Tuning a minibinder against a fungal membrane protein

The target, an integral membrane protein from Dikarya: MPLSHSVVLRLAATAIATTSVGFGVNAILRPDHALTFFEFHPPTSVLDKQMVDSLMAIYGVRDIFMGAAIYAASYFGTRSTLGWILIAASGVAFADGFVCWTHGQGHWNHWGYAPMIAVAGSLLLGVFDRL

The starting binder, 66 residues long: SHDEADKILIKILAQFLADMIEKGILTLDIVKGTPKFFKEQTPAPDADDAADELLEQVKEALKARQ

In silico complex, binder last:
């Protein structure tokens, strides 16, 4: 059986999707905690905090969407659909790390996990089936 | 081989999930539910074995961090 057909890849997709939902819920319910993953300085005014909390909730809804999309691709889609969605998700994690890097810190909280997601997606696409 | 690749993937995934529990993103109860949902999607003996191995590796990763 080719590596692209390994059941472990679908298990990984389920775990990644669940984690994405977890990050989304955390950002909505605990925005100060979610900020620590980006290592941003906390806001200094009430008005700034209100705006940051709102942006974190909007961001969190998008993480929930990403998890839902991965679940849907895993359950209703093909291996190719799931693979490309995971590669796109790894791009999000890489971009998050890049944004953190432009502020000098926090990038490893994202770049540490992005390769795992990209490898899982690449395996689903059959890139390594000859191994 | 496939077997070696699968074992490596499960160990990496277990460390990832243990990290998420430590960060407060997931709970152990939610992590236990992840293999359960997976088994419903993938009805096969291989799926049962992979799910059981993942959960064991997560428990081992959490013990190592105490």
């Amino acid at each position: 059986m080719p590596l692209s057909h390994s059941v472990v890849l679908r298990l990984a997709a389920t775990a990644i999707a669940t984690t994405s939902v977890g990050f989304g819920v955390n950002a909505i319910l605990r925005p100060d905690h979610a900020l620590t993953f980006f290592e941003f300085h906390p806001p200094t005014s009430v008005l700034d905090k209100q705006m940051v909390d709102s942006l974190m909730a909007i961001y969190g809804v998008r993480d929930i969407f990403m998890g839902a999309a991965i679940y849907a691709a895993s359950y209703f889609g093909t291996r190719s659909t799931l693979g490309w969605i995971l590669i796109a998700a790894s791009g999000v994690a890489f971009a998050d790390g890049f944004v953190c890097w432009t502020h000098g810190q926090g990038h490893w909280n994202h770049w540490g996990y992005a390769p795992m997601i990209a490898v899982a997606g690449s395996l689903l696409l059959g890139v390594f089936d000859r191994l | 081989s496939h077997d070696e690749a699968d074992k490596i993937l499960i160990k990496i995934l277990a460390q990832f999930l243990a990290d998420m529990i430590e960060k407060g993103i997931l709970t152990l109860d939610i992590v236990k539910g992840t293999p359960k949902f997976f088994k419903e999607q993938t009805p096969a003996p291989d799926a049962d074995d992979a799910a059981d191995e993942l959960l064991e590796q997560v428990k081992e990763a959490l013990k190592a961090r105490q």

The site is mostly helical and largely hydrophobic. The binder's first helix runs along target V8, A15 and T19 to Y113 and M116, and the following loop meets target F23 and N26. Its second helix covers target T14 and Y71, and its third reaches target V7 and L11.

All structures and binding effects here are computational predictions, not measurements. Each variant is compared with the template, the best design so far. Mutations are always in the binder, and target residues are marked as such.

1. Problem: What does I10V/F37L do to the starting design? Solution: Computed binding goes down. V10 still meets target V8, and L37 still meets target T14 and Y71. The smaller side chains may fill the same spaces less well.

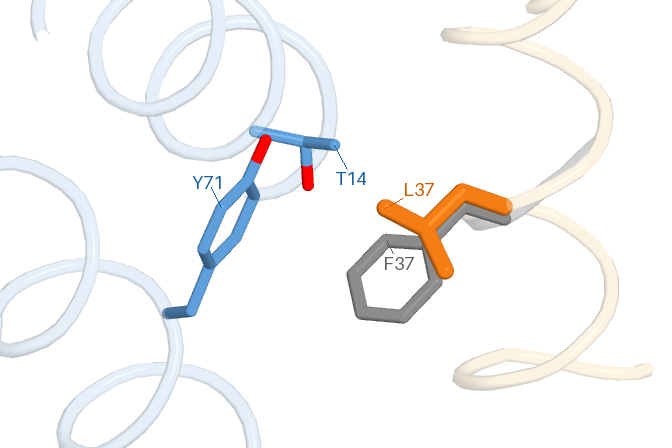
F37L beside target T14 and Y71, with the old side chain gray, the new one orange and target residues blue. Dashes in these pictures mark polar contacts in a single prediction; the description keeps to bonds found in a majority of the models.

2. Problem: How does K23W/I25L fare? Solution: Computed binding holds about level, so the template stays. W23 keeps the lysine's contacts, adds packing on target F23, H33 and A34, and hydrogen-bonds to target T36. However, position 25 loses target F37, and L26 loses target T18 and T19, so gains and losses may cancel.

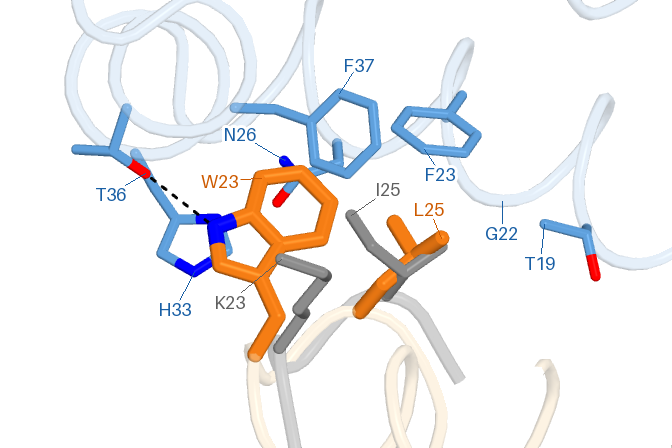
K23W/I25L among target F23, N26, H33, T36 and F37.

3. Problem: What comes of L17Y/F37Y/F38Y? Solution: It lowers computed binding. Y17 keeps target A15, but position 37 leaves target T14 and Y71, while position 38 trades target V7, R10 and L11 for target Y75. The added hydroxyls may suit this patch poorly.

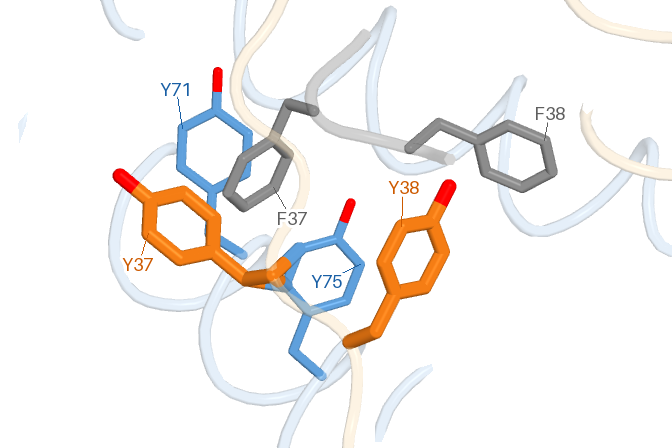
F37Y/F38Y near target Y71 and Y75, with the old binder overlaid on the new pose.

4. Problem: What is the effect of D6R/I10L/A51M? Solution: Computed binding goes down sharply. R6 loses the hydrogen bond to target S6, L10 stays on target V8, and M51 only grazes target L11. Contacts also slip elsewhere, including L26 on target T19, and no single mutation can be blamed.

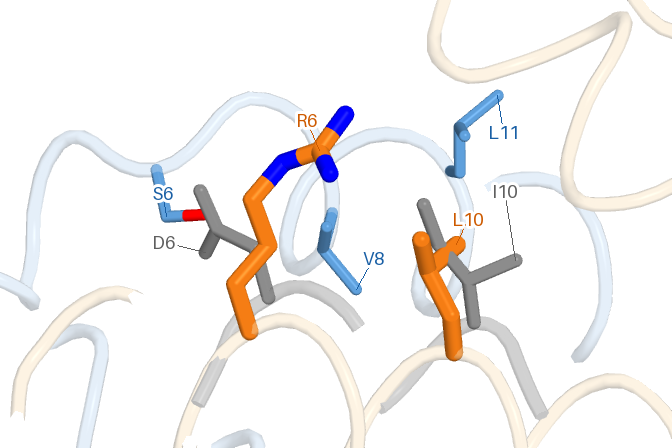
D6R/I10L beside target S6, V8 and L11.

5. Problem: What happens with L54W alone? Solution: Computed binding drops. Tryptophan rests on target L11 as leucine did, while T34 loses target A15. The bulky ring may nudge the neighbouring helix.

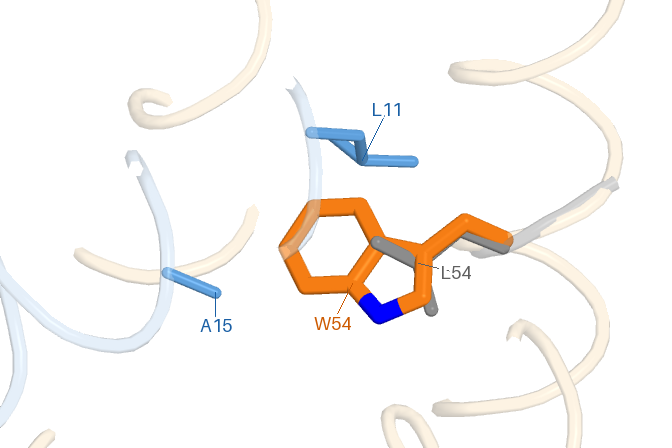
L54W with target L11 and A15.

6. Problem: How does I10L/I30M/T34Y compare? Solution: Computed binding falls. Y34 adds hydrogen bonds to target T14 and the backbone of target L11 and A15, while positions 10 and 30 keep their partners. L26 loses target T19, so the new bonds may come at the cost of loop packing.

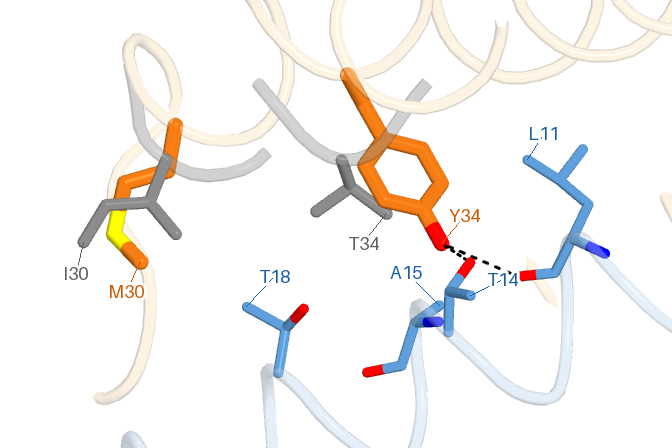
I30M/T34Y near target L11, T14, A15 and T18.

7. Problem: Where does D19H/L26S/I30V lead? Solution: To a steep fall in computed binding. H19 touches target Y113 without the aspartate's hydrogen bond, S26 gives up packing on target T18 and T19, and V30 remains peripheral. I25 also loses target G22 and F37, suggesting a loosened loop.

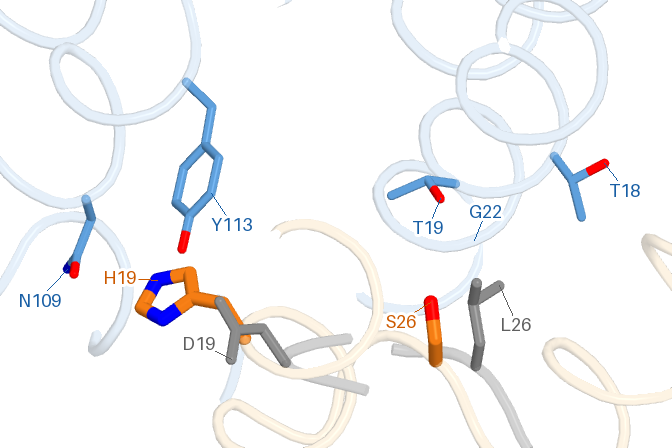
D19H/L26S with target T18, T19, G22 and Y113.

8. Problem: What about M20F/D46A/A51L? Solution: This variant sends computed binding down. F20 keeps the methionine's partners and L51 only skims target L11, but A46 nearly lets go of target V7, and F16 loses target T19. The ring at position 20 may crowd its neighbour.

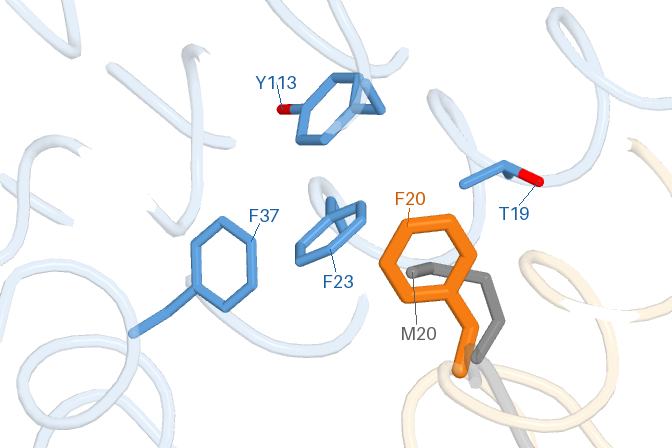
M20F among target T19, F23, F37 and Y113.

9. Problem: How does K23L/L26I/F38M turn out? Solution: Computed binding goes down. L23 preserves the lysine's contacts, but I26 only brushes target T18 and T19, and M38 loses target V7. All the replacements are hydrophobic, so shape probably matters as well as greasiness.

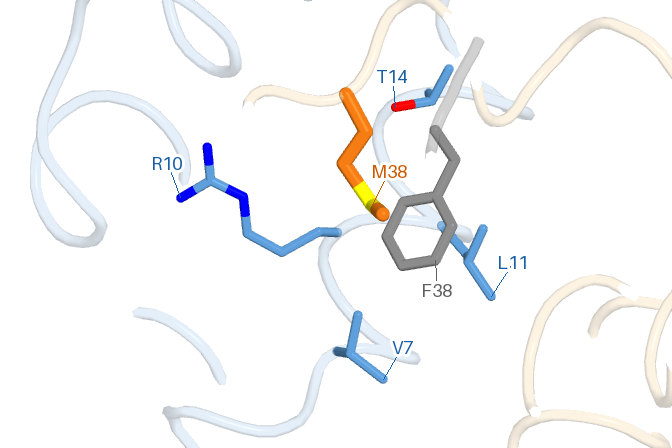
F38M beside target V7, R10, L11 and T14.

10. Problem: What does D6S/P35K/F37M do? Solution: Computed binding goes up, and this variant becomes the template. Position 6 loses its hydrogen bond to target S6, K35 has no stable partner, and M37 keeps target Y71 but releases target T14. F38 now reaches that threonine, and T34 hydrogen-bonds to target T18. Flexible methionine may let the second helix settle, though its contribution is not isolated.

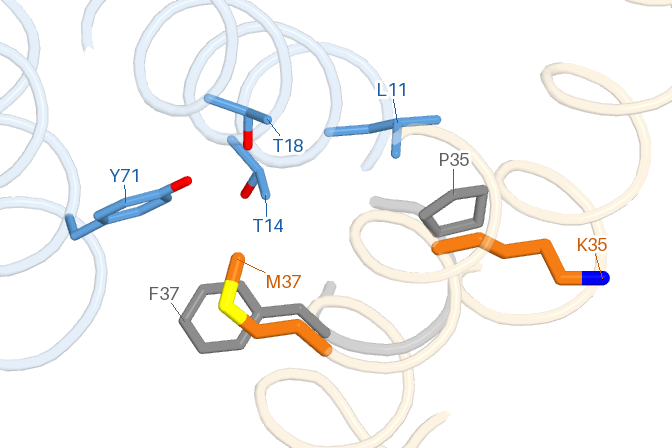
P35K/F37M near target L11, T14, T18 and Y71.

11. Problem: What follows from A51R? Solution: Computed binding plunges. Arginine packs against target L11, which alanine hardly reached, but the new contacts of T34 with target T18 (the hydrogen bond) and F38 with target T14 vanish. A long, charged side chain probably fits badly beside this hydrophobic surface.

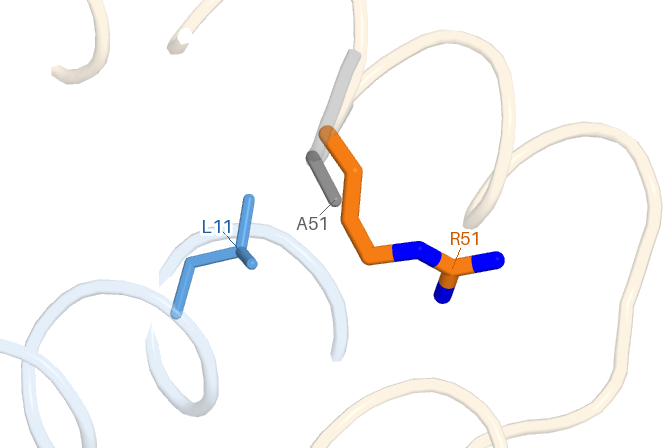
A51R next to target L11.

12. Problem: How does F16P/D19E perform? Solution: Computed binding declines. E19 hydrogen-bonds to target Y113, but position 16 loses target T19, I12 loses target M116, and L13 loses target L11. Proline lacks the backbone NH that a helix uses, so it may distort this stretch.

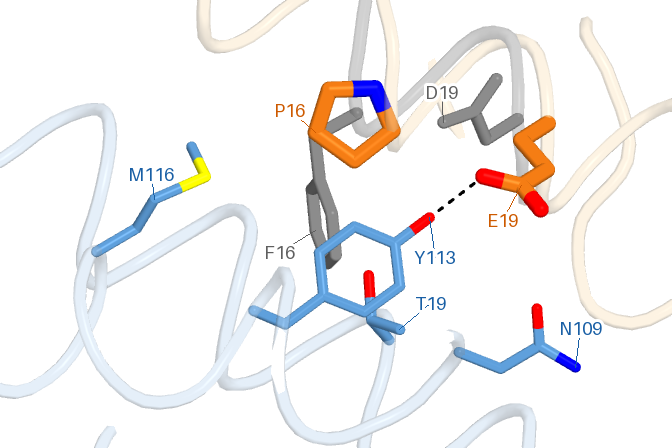
F16P/D19E with target T19, Y113 and M116.

13. Problem: What does K23Y bring? Solution: A rise in computed binding, making this the new template. Y23 retains the lysine's contacts, adds packing on target F23 and H33, and hydrogen-bonds to the backbone of target H33 and F37. D19 also regains its bond to target Y113. A ring with a polar tip seems well matched to this aromatic patch.

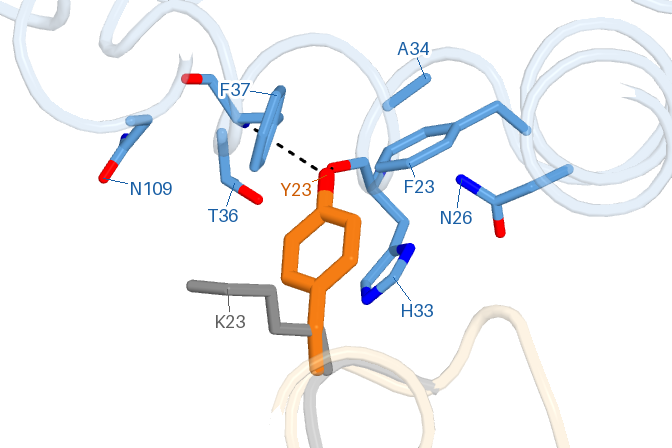
K23Y among target F23, H33 and F37.

14. Problem: What is the result of L26T? Solution: Computed binding goes far down. Leucine lay against target T18 and T19, whereas threonine only grazes target R30. The shorter, more polar side chain apparently cannot anchor the loop, in keeping with the earlier serine variant.

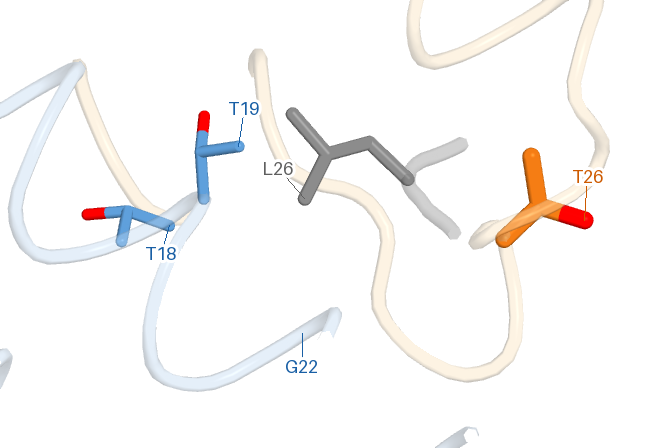
L26T beside target T18, T19 and G22.

15. Problem: How does the template respond to D19F/L54R? Solution: Computed binding falls steeply. D19 had hydrogen-bonded to target Y113, and L54 had covered target L11. The variant cannot be placed reliably on the target, so there are no new contacts to explain the result.

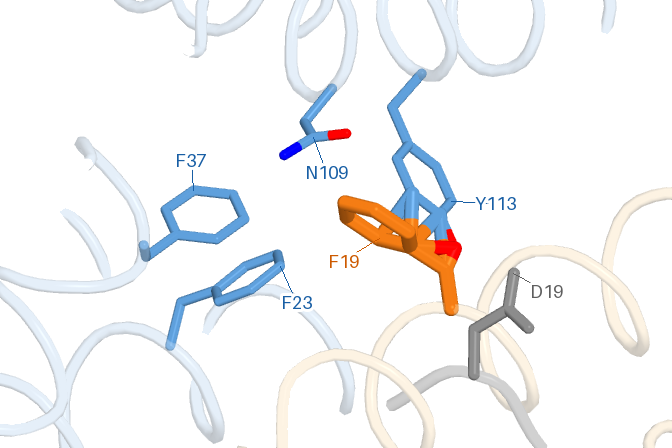
D19F with target F23, F37, N109 and Y113.

16. Problem: What changes with H2N/S6D? Solution: Computed binding goes up, and both mutations join the template. N2 keeps the hydrogen bond to the backbone of target M1 and the contact with target L3, but drops target P2. The restored D6 bonds to target S6 and packs on target V8. That may help, though the two mutations are not tested separately.

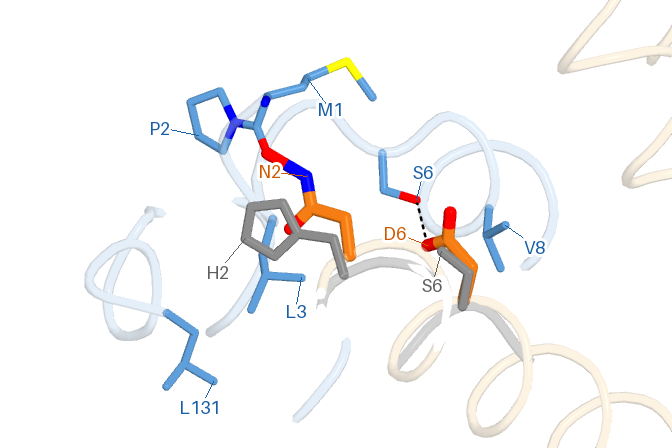
H2N/S6D near target M1, P2, L3, S6 and V8.

17. Problem: What does Y23V/D46E do? Solution: It takes computed binding down. V23 keeps its backbone bond to target H33 and its contact with target F37, but loses the tyrosine's extra packing and hydrogen bonds. E46, like the aspartate, scarcely reaches target V7, so the missing ring is the likelier cause.

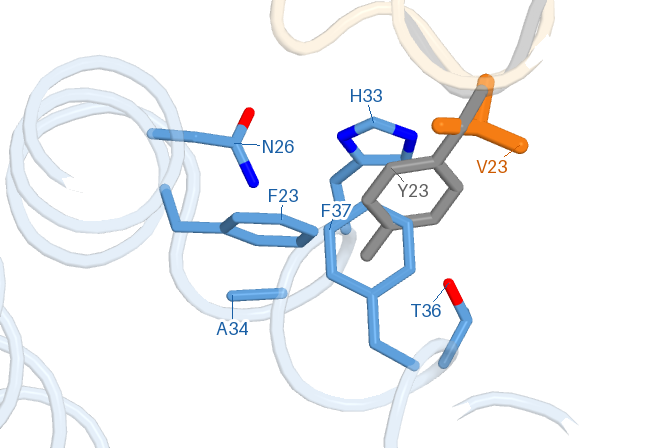
Y23V among target F23, H33 and F37.

The best design is variant 16, which carries H2N/K23Y/P35K/F37M and has computed binding far above the start: SNDEADKILIKILAQFLADMIEYGILTLDIVKGTKKMFKEQTPAPDADDAADELLEQVKEALKARQ

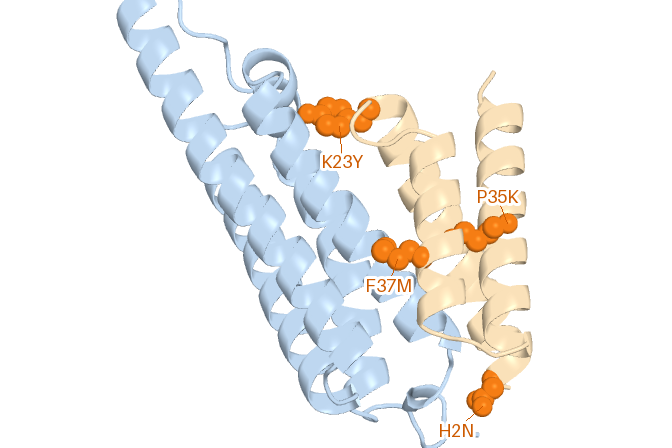
The final complex, with the target pale blue, the binder pale orange and side chains that differ from the start as orange spheres.

The predictions favor a hydrophobic face on the first helix, with L9, I10, I12, L13, F16, L17 and M20 running from target V8 to target Y113. In the loop, they favor tyrosine at position 23 against the target's aromatic patch, and leucine at position 26 on target T18 and T19, both supported by single mutations. M37, F38 and L54 extend the packing over target Y71, T14 and L11. Small polar side chains at positions 2, 6, 19 and 34 supply hydrogen bonds, though the evidence for them comes from combined mutations.

The same predictions argue against a small polar residue at position 26, arginine at 51 and tryptophan at 54. Less directly, they disfavor proline in the first helix and paired tyrosines at 37 and 38. Added contacts alone do not ensure higher computed binding, so check what each mutation does to its neighbours.